# Shaping a nanobody against a NifB/NifX family protein

A helical tryptophan, with two prolines just before it and an arginine a turn beyond, marks the binding site on this target, a NifB/NifX family molybdenum-iron cluster-binding protein from an unclassified Sulfuricurvum. Nothing here is measured: every structure and outcome is computed.

The target sequence, possibly a single domain: MLIAFASSDGVTVNQHFGWSKSFELYRITEDNAEFIKTLDSSQDAIEDEHEKLAYKISTVKEADIMYCSQIGPTASKMVLASKIYPMRSGENDRIDETIVKLQELLLGNPPPWLQRIVHTTKDKEIKCL

The starting binder, a 123-residue nanobody: QVQLVETGGGLVQPGGSLRLSCTASGFTIEDYAMYWVRQAPGKGLEWLSEIAPLIDETSYADSVKGRFTISRDNAKNTLYLQMNSLQPDDTAVYFCAKSAEPYFTLDVRMDYWGQGTQVTVSS

Numbering is sequential along each chain and follows no antibody scheme.

In the binder's CDR3 loop, Phe104 lies against target Leu80, Tyr85, Pro86 and Trp113, and Leu106 against target Met87, Lys101, Leu102 and Leu105. From CDR2, Leu54 and Ile55 cover target Leu80, while Glu50 and Glu57 form salt bridges with target Arg116. CDR1's Glu30 pairs with target Lys77.

Each step alters the baseline, the best design so far.

## 1. V108E

How would V108E change the binder's engagement with the target?

Predicted engagement stays about the same, so the baseline stands. In CDR3, Val108 rests on target Pro111, whereas glutamate finds no lasting partner. Binder Glu101, Pro102 and Thr105 pick up target Arg88, which may offset packing lost at target Pro111, Pro112 and Trp113.

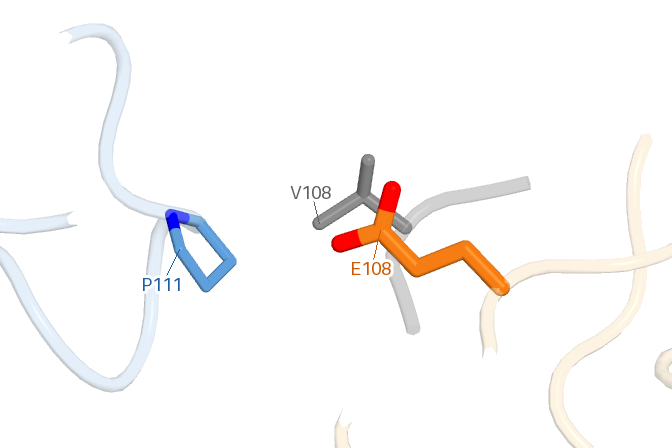
V108E beside target Pro111, with the old side chain gray, the new one orange and the target blue. Only one of the repeated predictions is pictured each time, with dashes for its possible hydrogen bonds; the text counts only contacts that most of the models share.

## 2. I55W

Should I worry that I55W might wreck binding?

No, it is predicted to leave binding much as it is, and it is not kept. Ile55 in CDR2 touches target Leu80, and tryptophan reaches target Ala81 as well. Covering more of this helix apparently adds little.

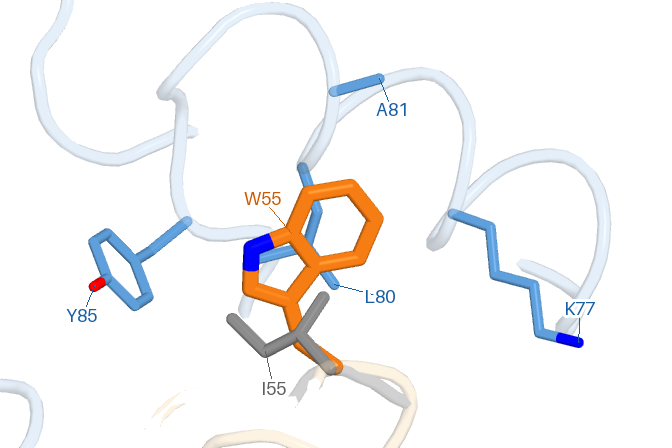
I55W with target Lys77, Leu80, Ala81 and Tyr85.

## 3. L106T

Does L106T make the binder–target association less stable?

No, computed stability is about the same, and the baseline keeps leucine. Threonine at this CDR3 position holds target Leu105 but gives up Met87, Lys101 and Leu102, and binder Tyr103 leaves target Arg88. The contacts do not explain why these losses cost so little.

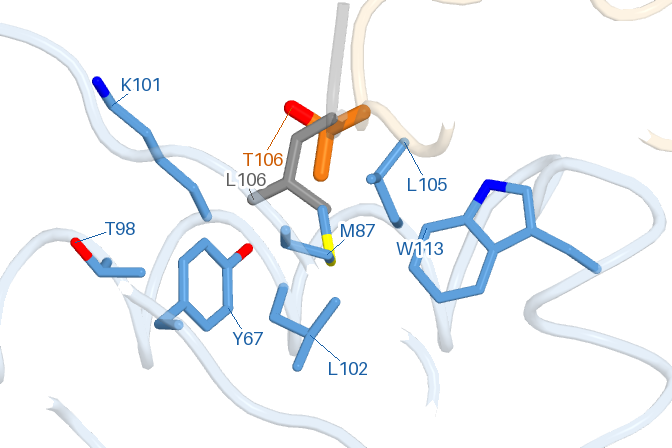
L106T facing target Met87, Lys101, Leu102 and Leu105.

## 4. L106E

What would L106E do to engagement with the target?

It leaves modelled engagement roughly unchanged and is set aside. Glutamate sheds the same packing as threonine, retaining target Leu105, but adds a hydrogen bond to target Tyr67. That hydroxyl may help accommodate a charge in a largely nonpolar patch.

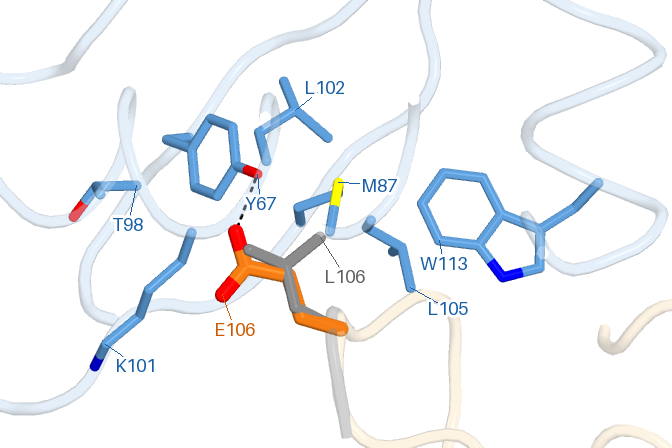
L106E with target Tyr67, Met87 and Leu105.

## 5. I55L and L106Y

Is there reason to fear that I55L with L106Y spoils binding?

Yes, binding is predicted to worsen greatly, and neither change is kept. Before, binder Ile55 covers target Leu80 and binder Leu106 sits by target Met87 and Leu102; afterward, the nanobody cannot be placed reliably. Tyrosine may be too bulky there, but neither change is tested alone.

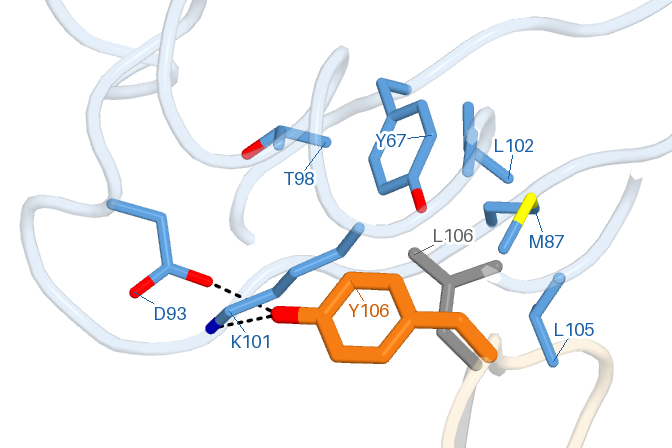
L106Y near target Tyr67, Met87, Lys101 and Leu102.

## 6. A52Y

Does A52Y destabilize the association?

Yes, the predicted association is less stable, so alanine stays. Ala52 in CDR2 only grazes target Arg116. Tyrosine reaches target Pro112 and Trp113, but binder Glu50 loses its hold on that proline, suggesting that the ring crowds its neighbor.

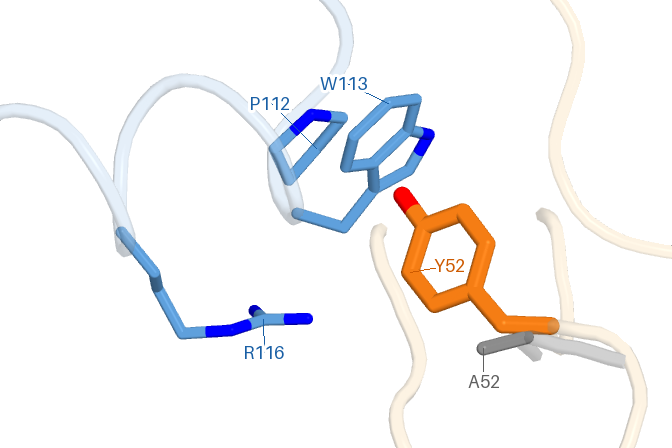
A52Y with target Pro112, Trp113 and Arg116.

## 7. I55T

How would I55T alter the binder's engagement?

It strengthens predicted engagement and enters the baseline. Threonine touches target Leu80 as isoleucine does. Elsewhere, binder Glu50, Ala52 and Glu57 gain packing against target Pro111, Trp113 and Tyr85, respectively, while binder Glu30, Tyr103 and Val108 lose contacts. A smaller branched side chain may let CDR2 settle more closely.

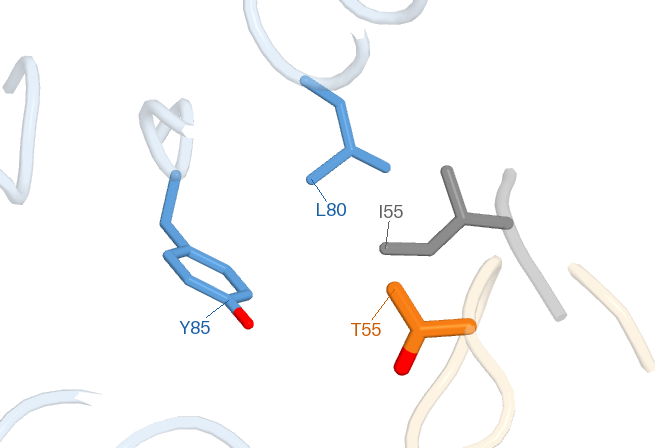
I55T beside target Leu80 and Tyr85.

## 8. T58V

I'm worried T58V might damage binding. Should I be?

No, predicted binding hardly moves, and the baseline is retained. Both side chains merely brush target Pro112 from CDR2, so trading a hydroxyl for a methyl probably alters little that the target meets.

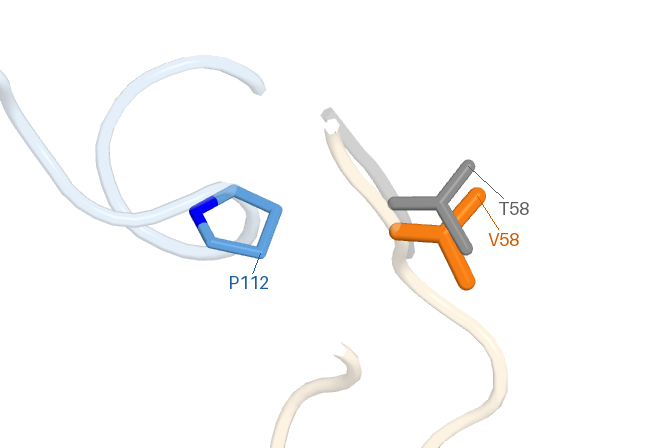
T58V near target Pro112.

## 9. F104I

Does F104I make the complex less stable?

Yes, the modelled complex is far less stable, and phenylalanine stays. Its ring spans target Leu80, Tyr85, Pro86 and Trp113 from CDR3. Isoleucine loses Leu80 and Pro86, though it meets target Met87 and makes a backbone hydrogen bond with target Arg88.

The binder shifts and forfeits the packing gained in step 7, and added salt bridges to target Lys77 and Arg88 do not compensate. A broad, flat ring seems to set how the nanobody sits.

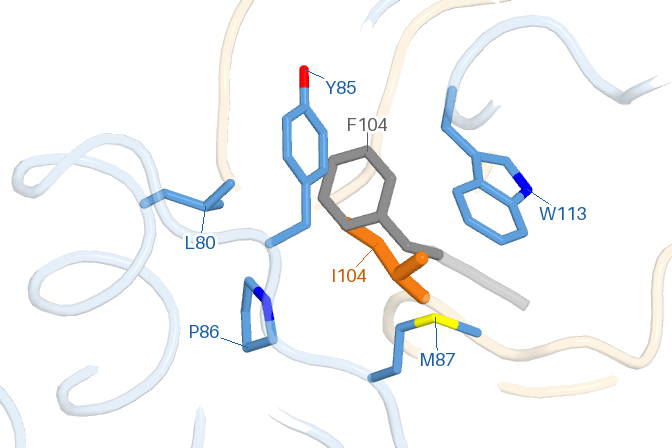
F104I among target Leu80, Tyr85, Pro86, Met87 and Trp113.

## 10. T105I

How would T105I affect engagement with the target?

It weakens predicted engagement and is dropped. Thr105 in CDR3 skims target Met87 and Trp113, and isoleucine adds only a faint touch on target Arg88. Yet the binder moves, gaining salt bridges to target Lys77, Arg88 and Arg116 while CDR2 loses packing on target Pro111, Pro112 and Trp113. Close fit may count for more than these charge pairs.

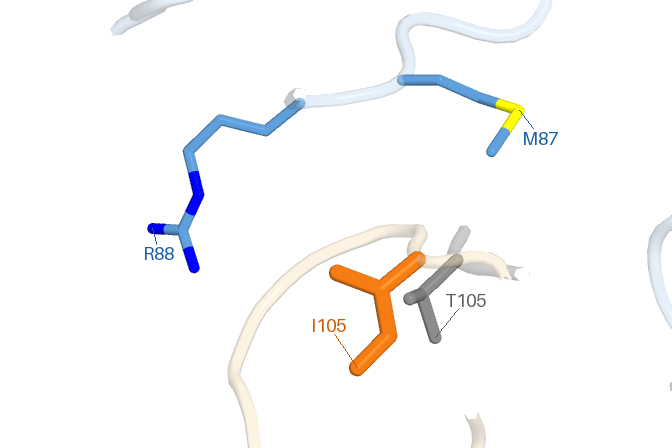
T105I beside target Met87 and Arg88.

## 11. A33F

Should I be concerned that A33F might ruin binding?

No, it is expected to enhance binding, and it joins I55T in the baseline. Ala33 in CDR1 has no stable contact, but phenylalanine reaches target Trp113, a plausible gain from pairing aromatic rings. Binder Trp47, in the framework, now meets target Pro112, and binder Glu30 and Leu54 engage target Lys77, although the packing gained in step 7 disappears.

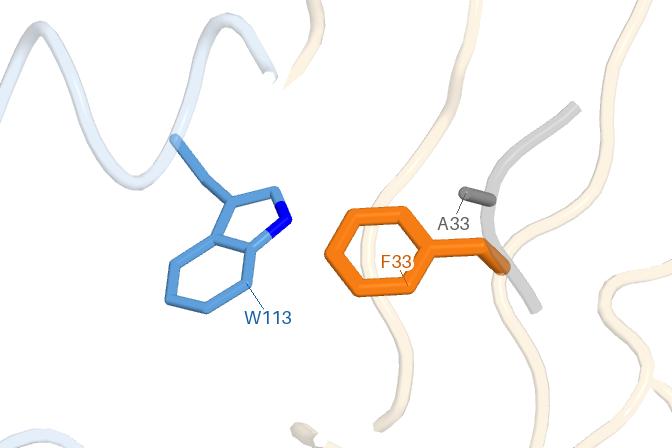
A33F with target Trp113.

## 12. Y103K and V108I

Do Y103K and V108I together make the association less stable?

Yes, computed stability falls sharply, and both CDR3 changes are discarded. Tyr103 lightly touches target Ile71, Pro73 and Arg88, whereas lysine hydrogen-bonds to the Ile71 backbone. Valine and isoleucine at 108 both rest on target Pro111, and binder Glu101 and Thr105 gain contacts with target Arg88. These contacts neither explain the fall nor show which change causes it.

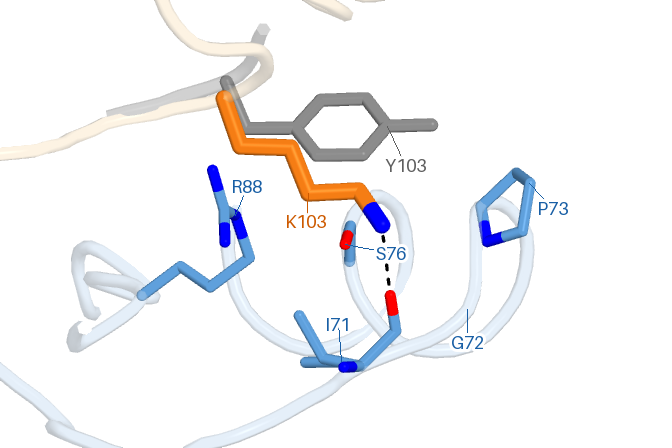
Y103K near target Ile71, Pro73 and Arg88.

## 13. T55N and L106G

How would T55N with L106G change engagement?

The pair greatly weakens predicted engagement, so the baseline holds. Binder Thr55 normally touches target Leu80, and binder Leu106 lies against target Tyr67, Met87, Lys101 and Leu102. With both replaced, no trustworthy arrangement emerges. Glycine removes a side chain and may loosen CDR3, but asparagine could also contribute.

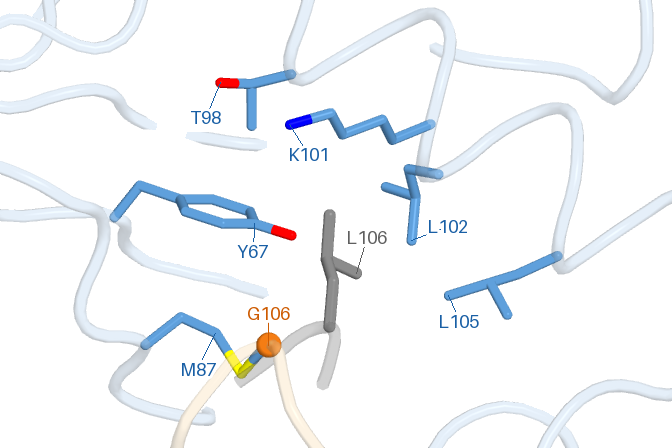
L106G facing target Tyr67, Met87, Lys101 and Leu102.

## 14. S59W and E101K

Need I worry that S59W with E101K will harm binding?

No, predicted binding improves, and both changes enter the baseline. Ser59 in CDR2 touches target Pro112 and hydrogen-bonds to target Arg116. Tryptophan lies against both of them and target Trp113, while the backbone of binder Thr58 now bonds to the arginine. Binder Val108 also reaches target Leu105.

Position 101 in CDR3 has no persistent target contact before or after. The contacts point toward the tryptophan, but the charge reversal could matter too, so the gain belongs to the pair.

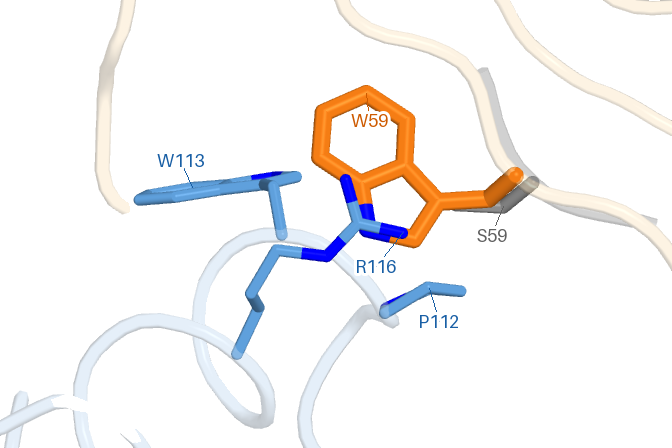
S59W with target Pro112, Trp113 and Arg116.

## 15. M110L

Is the association less stable with M110L?

No, predicted stability is about the same, and methionine stays. Neither side chain at this CDR3 position holds on to the target. Elsewhere, binder Glu50 gains target Trp113, while binder Trp47, Glu57 and Thr58 lose contacts at target Pro112 or Arg116, with little net effect.

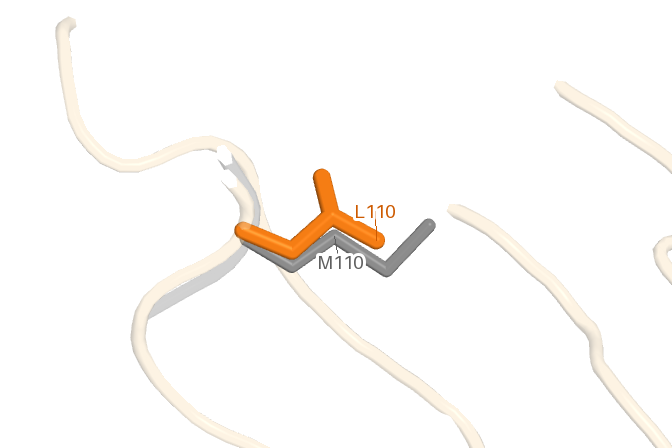
M110L, with no target residue near enough to draw.

## 16. L106S

How would L106S change the binder's engagement with the target?

It severely weakens predicted engagement and is not kept. Leucine's packing on target Tyr67, Met87, Lys101 and Leu102 gives way to a complex too uncertain to interpret. Serine may offer too little carbon surface, where threonine and glutamate still reach target Leu105. Those two are tested on the starting design, however, so the different baseline may also matter.

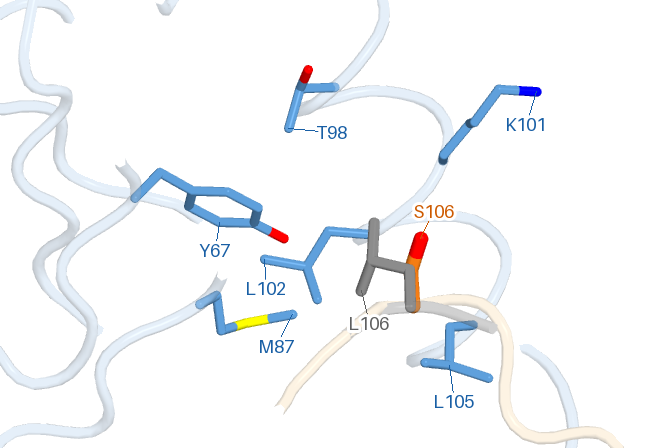
L106S with target Tyr67, Met87, Lys101, Leu102 and Leu105.

## The resulting design

The best design is the baseline from step 14, carrying A33F, I55T, S59W and E101K. It is predicted to bind far better than the start, with a confidently modelled interface.

Its sequence: QVQLVETGGGLVQPGGSLRLSCTASGFTIEDYFMYWVRQAPGKGLEWLSEIAPLTDETWYADSVKGRFTISRDNAKNTLYLQMNSLQPDDTAVYFCAKSAKPYFTLDVRMDYWGQGTQVTVSS

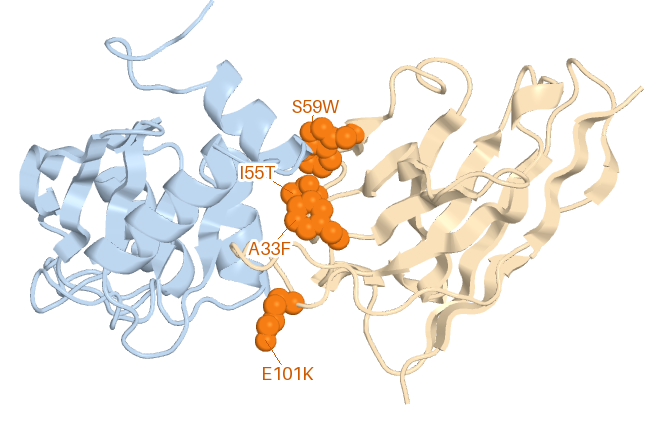
The whole final complex, with the target pale blue, the binder pale orange and side chains that differ from the start as orange spheres.

## What this target wants

The predictions favor aromatic side chains around target Trp113. Binder Phe104 links it to the surface around target Leu80 and Tyr85, and binder Phe33 adds another ring. Binder Trp59, favored in combination with Lys101, also covers target Pro112 and Arg116.

At binder position 106, leucine is the best-supported choice for the patch around target Met87 and Leu102, though the starting design tolerates threonine and glutamate. Target Leu80 suits binder Leu54 alongside a small threonine at 55. Binder Glu30 and Glu57 supply acidic partners for target Lys77 and Arg116, but extra salt bridges are no guarantee of a better design.

In the binder, the predictions argue against isoleucine at 104 or 105, tyrosine at 52 and serine at 106. They also disfavor I55L with L106Y, T55N with L106G, and Y103K with V108I, without showing which member of each pair is responsible.